Designing a minibinder against type II secretion system protein H

The target is type II secretion system protein H from Planctomycetota.

Target sequence: MILGIAAAMAVPMFSGAADMQVRSAANRIAADIDYAKGLAITHQQSYSLVFSGDSYTIQKADGTSVPNPLTGAISFVVNFSTDSRLSQVSIDSADFDPDSSDTITFDYLGSPYSGETTAPGNSLNSGQITLEAGSFSLTVDVEPVTGYVTIEDTP

Starting binder sequence: SKPEIRQIFKAAVRAIEKNPDPKSEEEREELKRVLLELLGRLEELAGGYEEQRETIREIMRILRENPDPDFKEIKRRIKRLHKAFRAALQ

Predicted starting complex, target first:
């Protein structure tokens, strides 16, 4: 099985184009959101993504580190500014309502919340991460209730 | 301009992220000074957007009057203001 080789080769081939970099970053974020949701369901506890600068981490909702299974790193950190394949990408904003948090949390059912707390008052009602590279921009949206992730051209 | 406004919002949020819970009076006053400068520039650029200008002034008032502001709450207010500003510019 060599399916991973094709994906790896595709990413380097597009690393110099801002439009492809912003698309790749949006897809990476969408995949990582789904991974965190899957961790929450599988491990029956809350997992969060925390956005800061041009970077985000996956961690347990209490702040405990989550390893990156692909790299073996102790902490699951994605930083666009230090990744040569995505270095043109910046996070313009990351915003999870109702409390305008930089954190989204998935509970044991995979339900999304703004911030670290999975109480009913924190149920996600809007989640958006806006990305830029050059003149190109994409927005990653996270739906309430389901946590379903979509990618749209930034309006 | 729209790109300048976006960069100011990004700079304000990132200033808070660099030191979100300043431990000393010196650090708190420096963060307040940086935020007040950025918000002042933003207010100048917000000509014609009076509702957003009033919100900018309210955040500035909180920063001036509170010796130990909740910078996490200030960041949330700035993010909400950015959303409102973006909608108004469309």

All structures and binding outcomes here are computer predictions, and none has been measured.

1. With the starting binder as the template, meaning the best design so far, what does E17H in helix 1 do? It is expected to reduce affinity greatly. In the template, Glu17 hydrogen-bonds to the backbone of the target's Gly53, although it also lies near the like charge of the target's Asp102. Histidine removes that charge and puts a ring in place of a flexible acid, and the mutant has no reliable predicted binding pose. Relieving the apparent repulsion is evidently not enough, but without a pose the cause remains uncertain. The template stays.

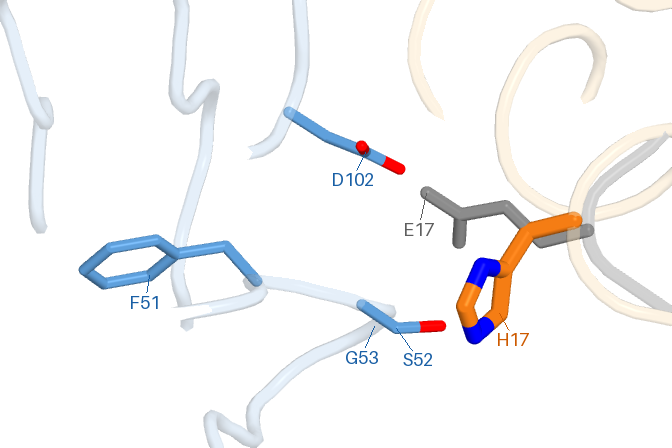
E17H, laid onto the earlier pose near the target's Ser52, Gly53 and Asp102, with the old side chain gray, the new one orange and target residues blue. Only one of the repeated predictions is pictured each time, with dashes for its possible hydrogen bonds; only those that persist from model to model count as bonds in the text.

2. How does the binder fare with K10I/K75Y, one swap in helix 1 and one in helix 4? A large reduction in affinity is expected. The binder's Lys10 hydrogen-bonds to the target's Ser90, and its Lys75 forms a salt bridge with the target's Asp102. Isoleucine has no polar group to offer, tyrosine has no positive charge, and the model cannot place the mutant with confidence. Losing lysines probably suits this acidic surface poorly, though the damage cannot be assigned to either swap alone. Neither is kept.

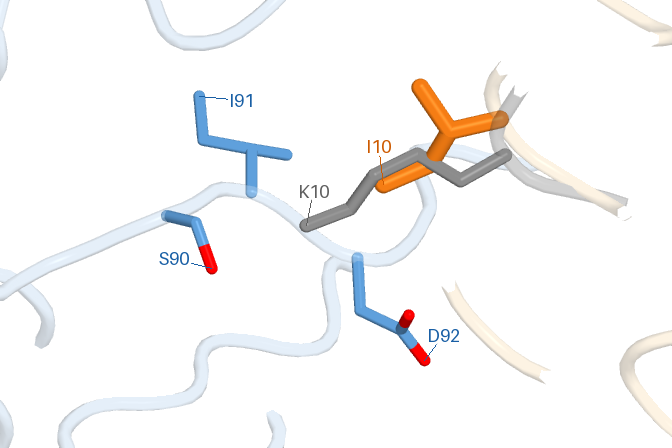
K10I beside the target's Ser90, Ile91 and Asp92.

3. What follows from E17A/K83I, again in helices 1 and 4? This pair is expected to reduce affinity sharply. Alanine cannot make the side-chain hydrogen bond from the binder's Glu17 to the target's Gly53, and isoleucine cannot replace the salt bridges from the binder's Lys83 to the target's Asp95 and Asp97. No dependable pose emerges. Either swap could be responsible, or both, and the starting design remains the template.

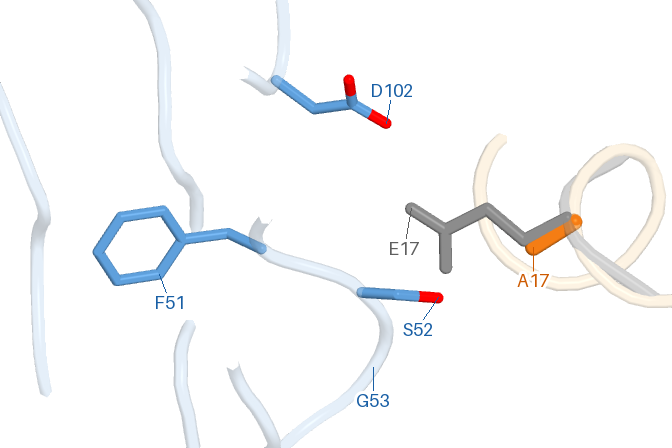
E17A, laid onto the earlier pose near the target's Ser52, Gly53 and Asp102.

4. What is the effect of H82R in helix 4? The swap is expected to enhance affinity. The binder's His82 only grazes the target's Asp92, whereas Arg82 rests against the target's Ser93 and forms a salt bridge with Asp95. Arginine is longer than histidine and reliably positive, which probably lets it make use of a position that was nearly idle. The binder's Lys83 gives up its own bridge to Asp95, but the exchange appears worthwhile. This mutant becomes the template.

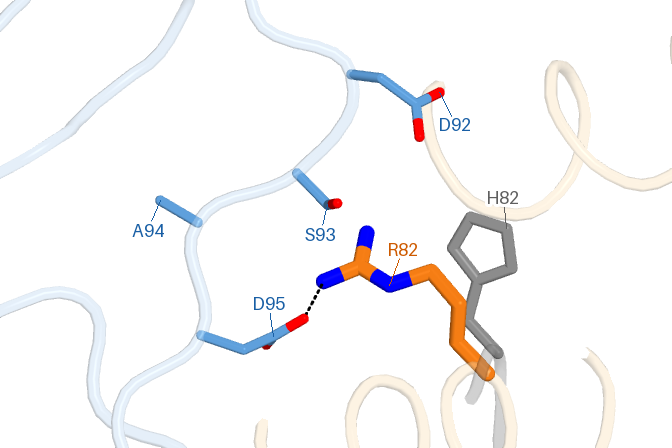
H82R beside the target's Asp92, Ser93, Ala94 and Asp95.

5. What happens when the same position takes glutamine, in R82Q? Affinity is expected to fall. Gln82 merely brushes the target's Asp92 and Ser93, and the salt bridge to Asp95 is gone. The binder's Lys10 and Lys79 also lose their bridges to the target's Glu132 and Asp95, respectively. Glutamine is polar and fairly long but neutral, so the comparison suggests that charge supplies much of arginine's advantage. Arg82 stays.

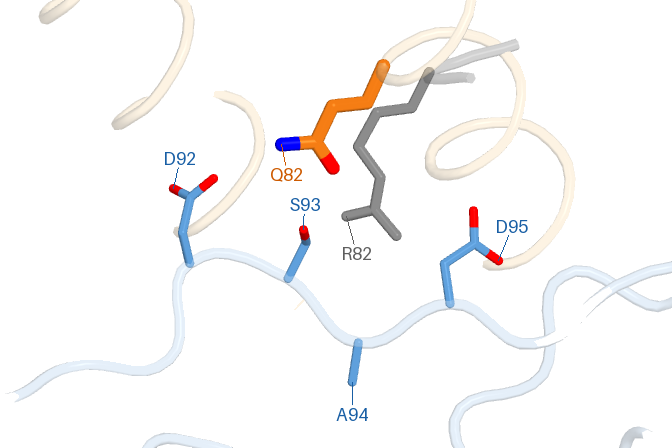
R82Q beside the target's Asp92, Ser93, Ala94 and Asp95.

6. How does P3R, near the start of helix 1, compare with the template? It is expected to enhance affinity. Pro3 makes no lasting contact with the target, while Arg3 lies against the target's Glu132 and forms a salt bridge with it. Other binder residues change partners. Gln7 gains a hydrogen bond to the target's Asp92, and Lys10 leaves Glu132 to pack and pair with Asp92. Meanwhile Arg6 stops packing on Asp92, and Arg86 loses its bridge to it. The gain plausibly comes from extending the binder's positive face to a position within reach of an acid. P3R joins H82R in the template.

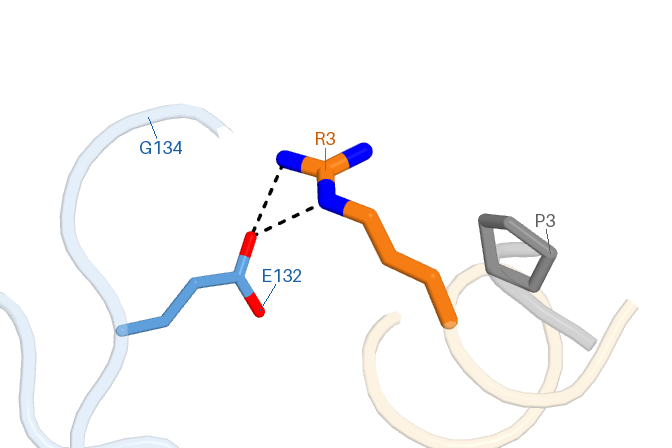
P3R beside the target's Glu132 and Gly134.

7. What does reversing a charge in helix 1 with K10E do? Here a steep reduction in affinity is expected. The template's Lys10 hydrogen-bonds to the target's Ser90 and both packs against and forms a salt bridge with Asp92. Glutamate would present a negative charge to that same aspartate, a likely reason why no trustworthy pose is found. Unlike the earlier double mutant, this one isolates position 10 and shows that it is sensitive in its own right. Lys10 is retained.

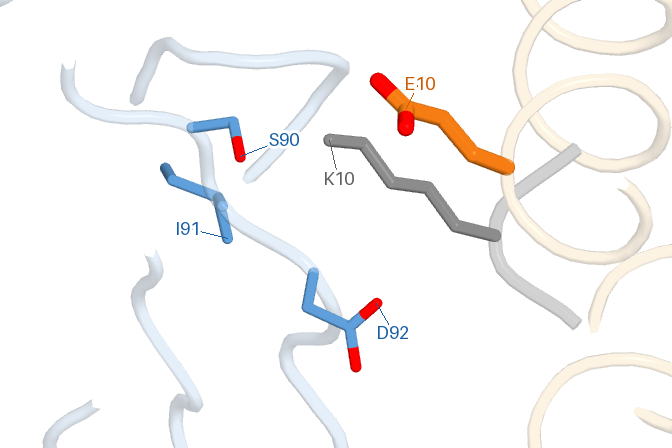
K10E beside the target's Ser90, Ile91 and Asp92.

8. How does a hydrophobic side chain fare in helix 4, with R82I? The mutant is expected to have much lower affinity. Ile82 keeps only a faint contact with the target's Ser93 and cannot pair with Asp95. The binder also loses the Arg86 bridge to Asp95 and the hydrogen bonds from Gln7 to the target's Asp92 and from Arg14 to its Gly53. New contacts from the binder's Arg3, Arg86 and Gln90 to the target's Gly134, Thr130 and Pro155, respectively, do not compensate. A short, branched hydrocarbon seems ill suited to this polar patch, and the template is unchanged.

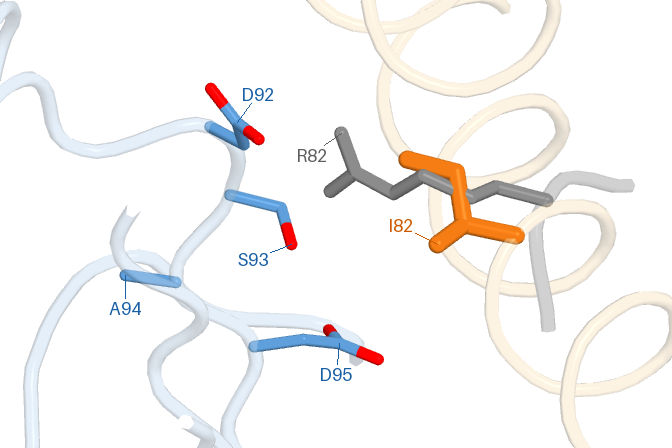
R82I beside the target's Asp92, Ser93, Ala94 and Asp95.

9. What comes of D21N, in the loop after helix 1? Affinity is expected to stay about the same. Neither Asp21 nor Asn21 makes sustained contact with the target. Removing a negative charge might seem helpful against an acidic partner, but this one is probably too far from the interface to matter. The swap is not carried forward.

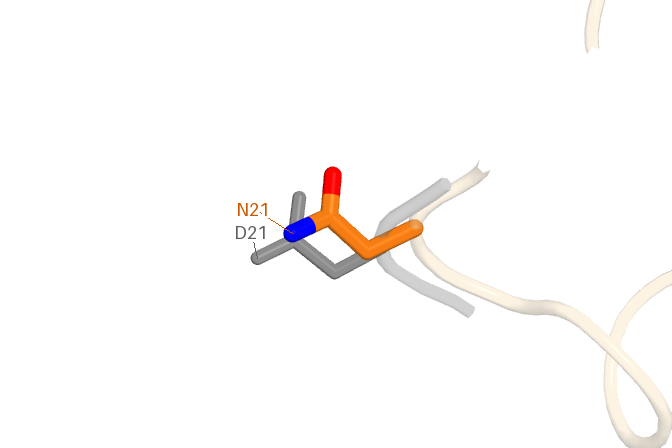
D21N, with no target residue close enough to be drawn.

10. What does exchanging one basic residue for another, R86K in helix 4, do? No appreciable change in affinity is expected. The binder's Arg86 hydrogen-bonds to the target's Ser93 and forms a salt bridge with Asp95. Lys86 keeps the hydrogen bond and the positive charge but loses the bridge. That bridge therefore looks dispensable, perhaps because the binder's Arg82 already engages Asp95. The template keeps Arg86.

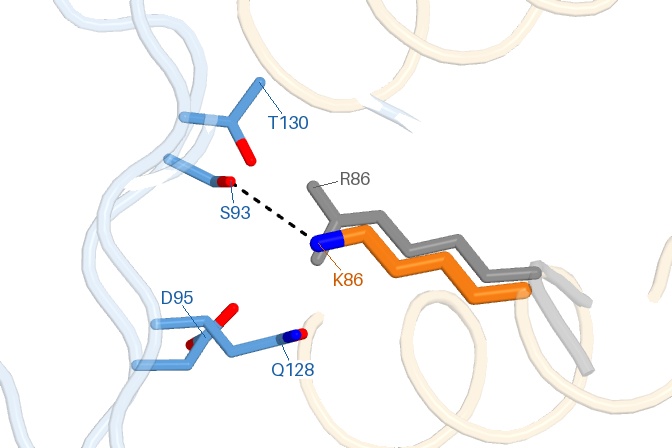
R86K beside the target's Ser93, Asp95, Gln128 and Thr130.

11. Where does R82T, a small polar swap in helix 4, leave the binder? It is expected to reduce affinity substantially. Thr82 has no stable contact with the target, so the packing on Ser93 and the bridge to Asp95 both disappear. The binder's Lys83 picks up a bridge to Asp95, while Arg86 drops its own and hydrogen-bonds to the target's Gln128. These adjustments do not rescue the mutant. Taken together, the variants at position 82 suggest that reach and positive charge both count, with the short, branched side chains faring worst. Arg82 remains.

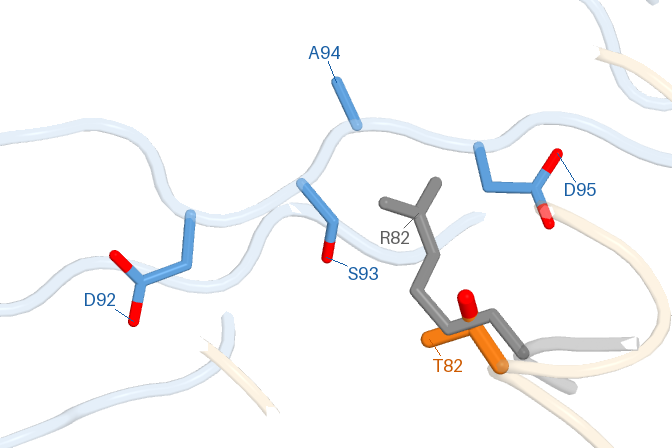
R82T beside the target's Asp92, Ser93, Ala94 and Asp95.

12. What is the consequence of R6E in helix 1? Affinity is expected to drop severely. The binder's Arg6 forms salt bridges with the target's Asp92 and Glu132, whereas Glu6 brings a like charge close to Asp92, and the binder shifts on the target. Its Arg3 loses hold of Glu132, and its Gln7 loses the hydrogen bond to Asp92. In the new pose the binder's Lys72 pairs with the target's Glu116 and Arg82 turns to Asp92, without making up the loss. Replacing attraction with repulsion probably unseats this end of helix 1. The swap is discarded.

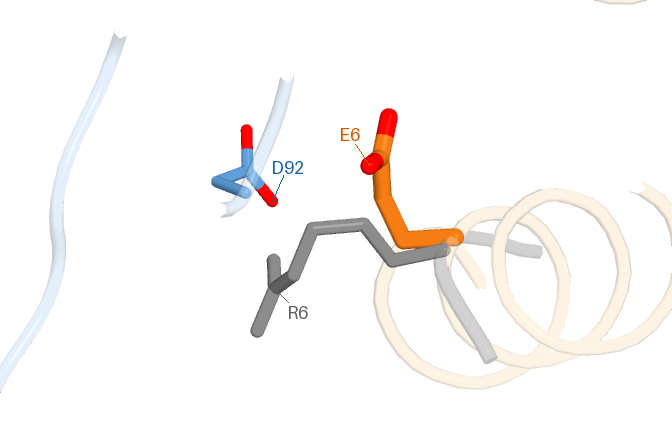
R6E beside the target's Asp92, with the old binder laid onto the new pose.

13. What do R14D/F85L, in helices 1 and 4, do together? The pair is expected to enhance affinity. The binder's Arg14 packs on the target's Gly53, hydrogen-bonds to the backbones of Gly53 and Ile91, and forms a salt bridge with Asp54. Asp14 does little more than graze Gly53, and neither Phe85 nor Leu85 holds a contact with the target. The binder's Lys10 trades its bridge to the target's Asp92 for one to Asp54, and packs on Ser90 instead of hydrogen-bonding to it. Arg3 gains a hydrogen bond to the target's Gly134 backbone, while Gln7 loses its bond to Asp92. The smaller residue at 14 may give Lys10 room, or Leu85 may alter the binder's own packing, but the contacts do not clearly explain the gain and neither swap is tested alone. Both enter the template.

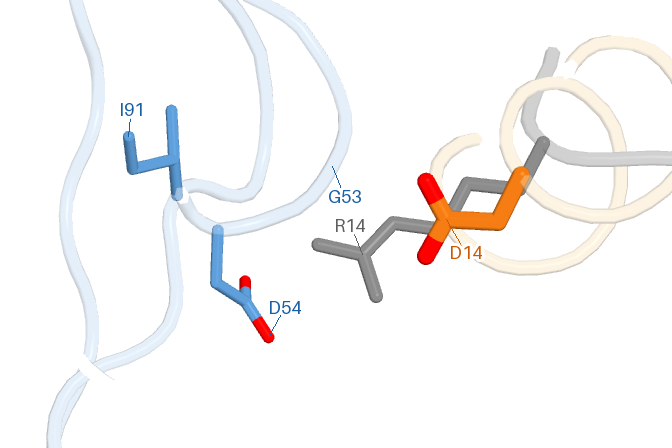
R14D beside the target's Gly53, Asp54 and Ile91.

14. What does shortening an acid in helix 1 with E17D do? It is expected to leave affinity essentially unchanged. The template's Glu17 hydrogen-bonds to the target's Ser52 and the Gly53 backbone. Asp17 loses these bonds and still sits near the target's Asp102, while the binder's Lys79 gains hydrogen bonds to the backbones of the target's Ala94 and Ser101. The bonds made by Glu17 thus appear replaceable in this template. Given the histidine result, an acid may matter here, though the contacts do not show why. Glu17 is kept.

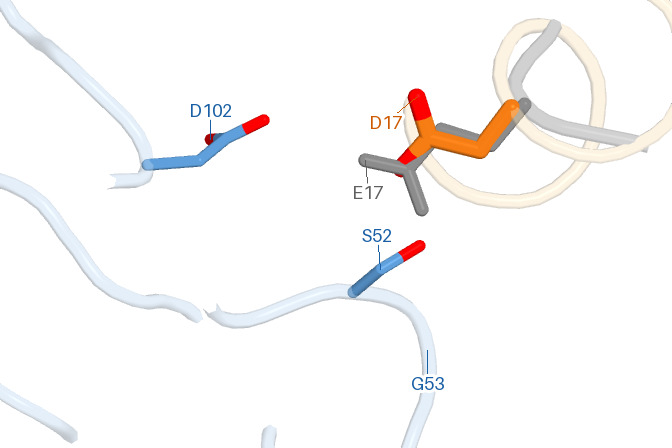
E17D beside the target's Ser52, Gly53 and Asp102.

15. How does a neutral amide in helix 1, R6Q, perform? Much weaker affinity is expected. Gln6 makes only glancing contact with the target's Asp92 and replaces neither the bridge to Asp92 nor that to Glu132. The binder also loses the packing of Arg3 and the hydrogen bond of Gln7 at Glu132, along with the packing of Lys10 on the target's Ser90. A new bridge from the binder's Arg86 to Asp92 is not enough. Because glutamine adds no negative charge, the loss of arginine appears costly even without added repulsion. The template stands.

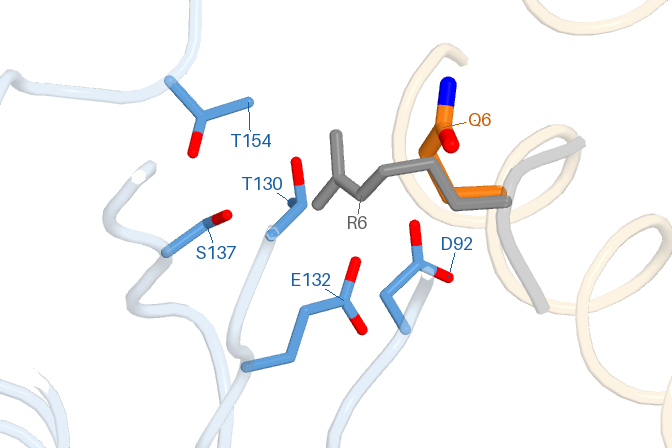
R6Q beside the target's Asp92, Thr130, Glu132, Ser137 and Thr154.

16. What about histidine at the same position, R6H? This swap is expected to reduce affinity drastically, and it yields no credible pose. Histidine is shorter than arginine and mostly uncharged at neutral pH, so it probably cannot span and pair with the target's Asp92 and Glu132. Acid, amide and ring all do poorly here, which points to a need for a long, positive side chain. Arg6 stays.

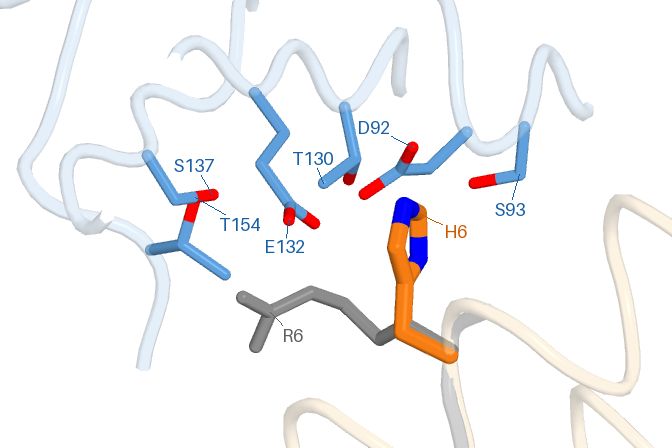
R6H, laid onto the earlier pose near the target's Asp92, Glu132 and neighboring residues.

The best design overall is mutant 13, which carries P3R/R14D/H82R/F85L relative to the start. It has a confidently modelled interface and is expected to have far higher affinity than the starting binder.

Final binder sequence: SKREIRQIFKAAVDAIEKNPDPKSEEEREELKRVLLELLGRLEELAGGYEEQRETIREIMRILRENPDPDFKEIKRRIKRLRKALRAALQ

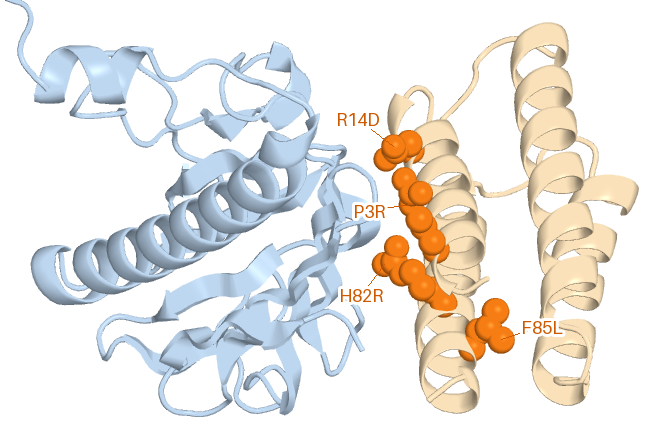
The whole final complex, with the target pale blue, the binder pale orange and the side chains that differ from the start shown as orange spheres.

The predictions favor a binder that presents long, positive side chains from helices 1 and 4 to the target's acidic strands and loops. On helix 1, Arg6 bridges the target's Asp92 and Glu132, with Arg3 and Gln7 also engaging Glu132. Lys10 lies along the target's Ser90, Ile91 and Asp92 and pairs with Asp54. Position 17, near the target's Ser52 and Gly53, accepts either acid.

On helix 4, the predictions favor arginine at 82, against the target's Ser93 and Asp95, while position 86 accepts arginine or lysine. The binder's Lys75 pairs with the target's Asp102, Lys79 with Asp95 and Asp102, and Lys83 with Asp97, although none of these lysines is tested alone.

The swaps to avoid, according to the predictions, are acids at binder positions 6 and 10, neutral or short side chains at 6 and 82, and histidine at 17. More positive charge is not favored everywhere: neutralizing Asp21 makes no clear difference, and Asp14 with Leu85 is preferred to Arg14 with Phe85. Charge appears to help most where the side chain can reach a target carboxylate, above all Asp92, Asp95 or Glu132.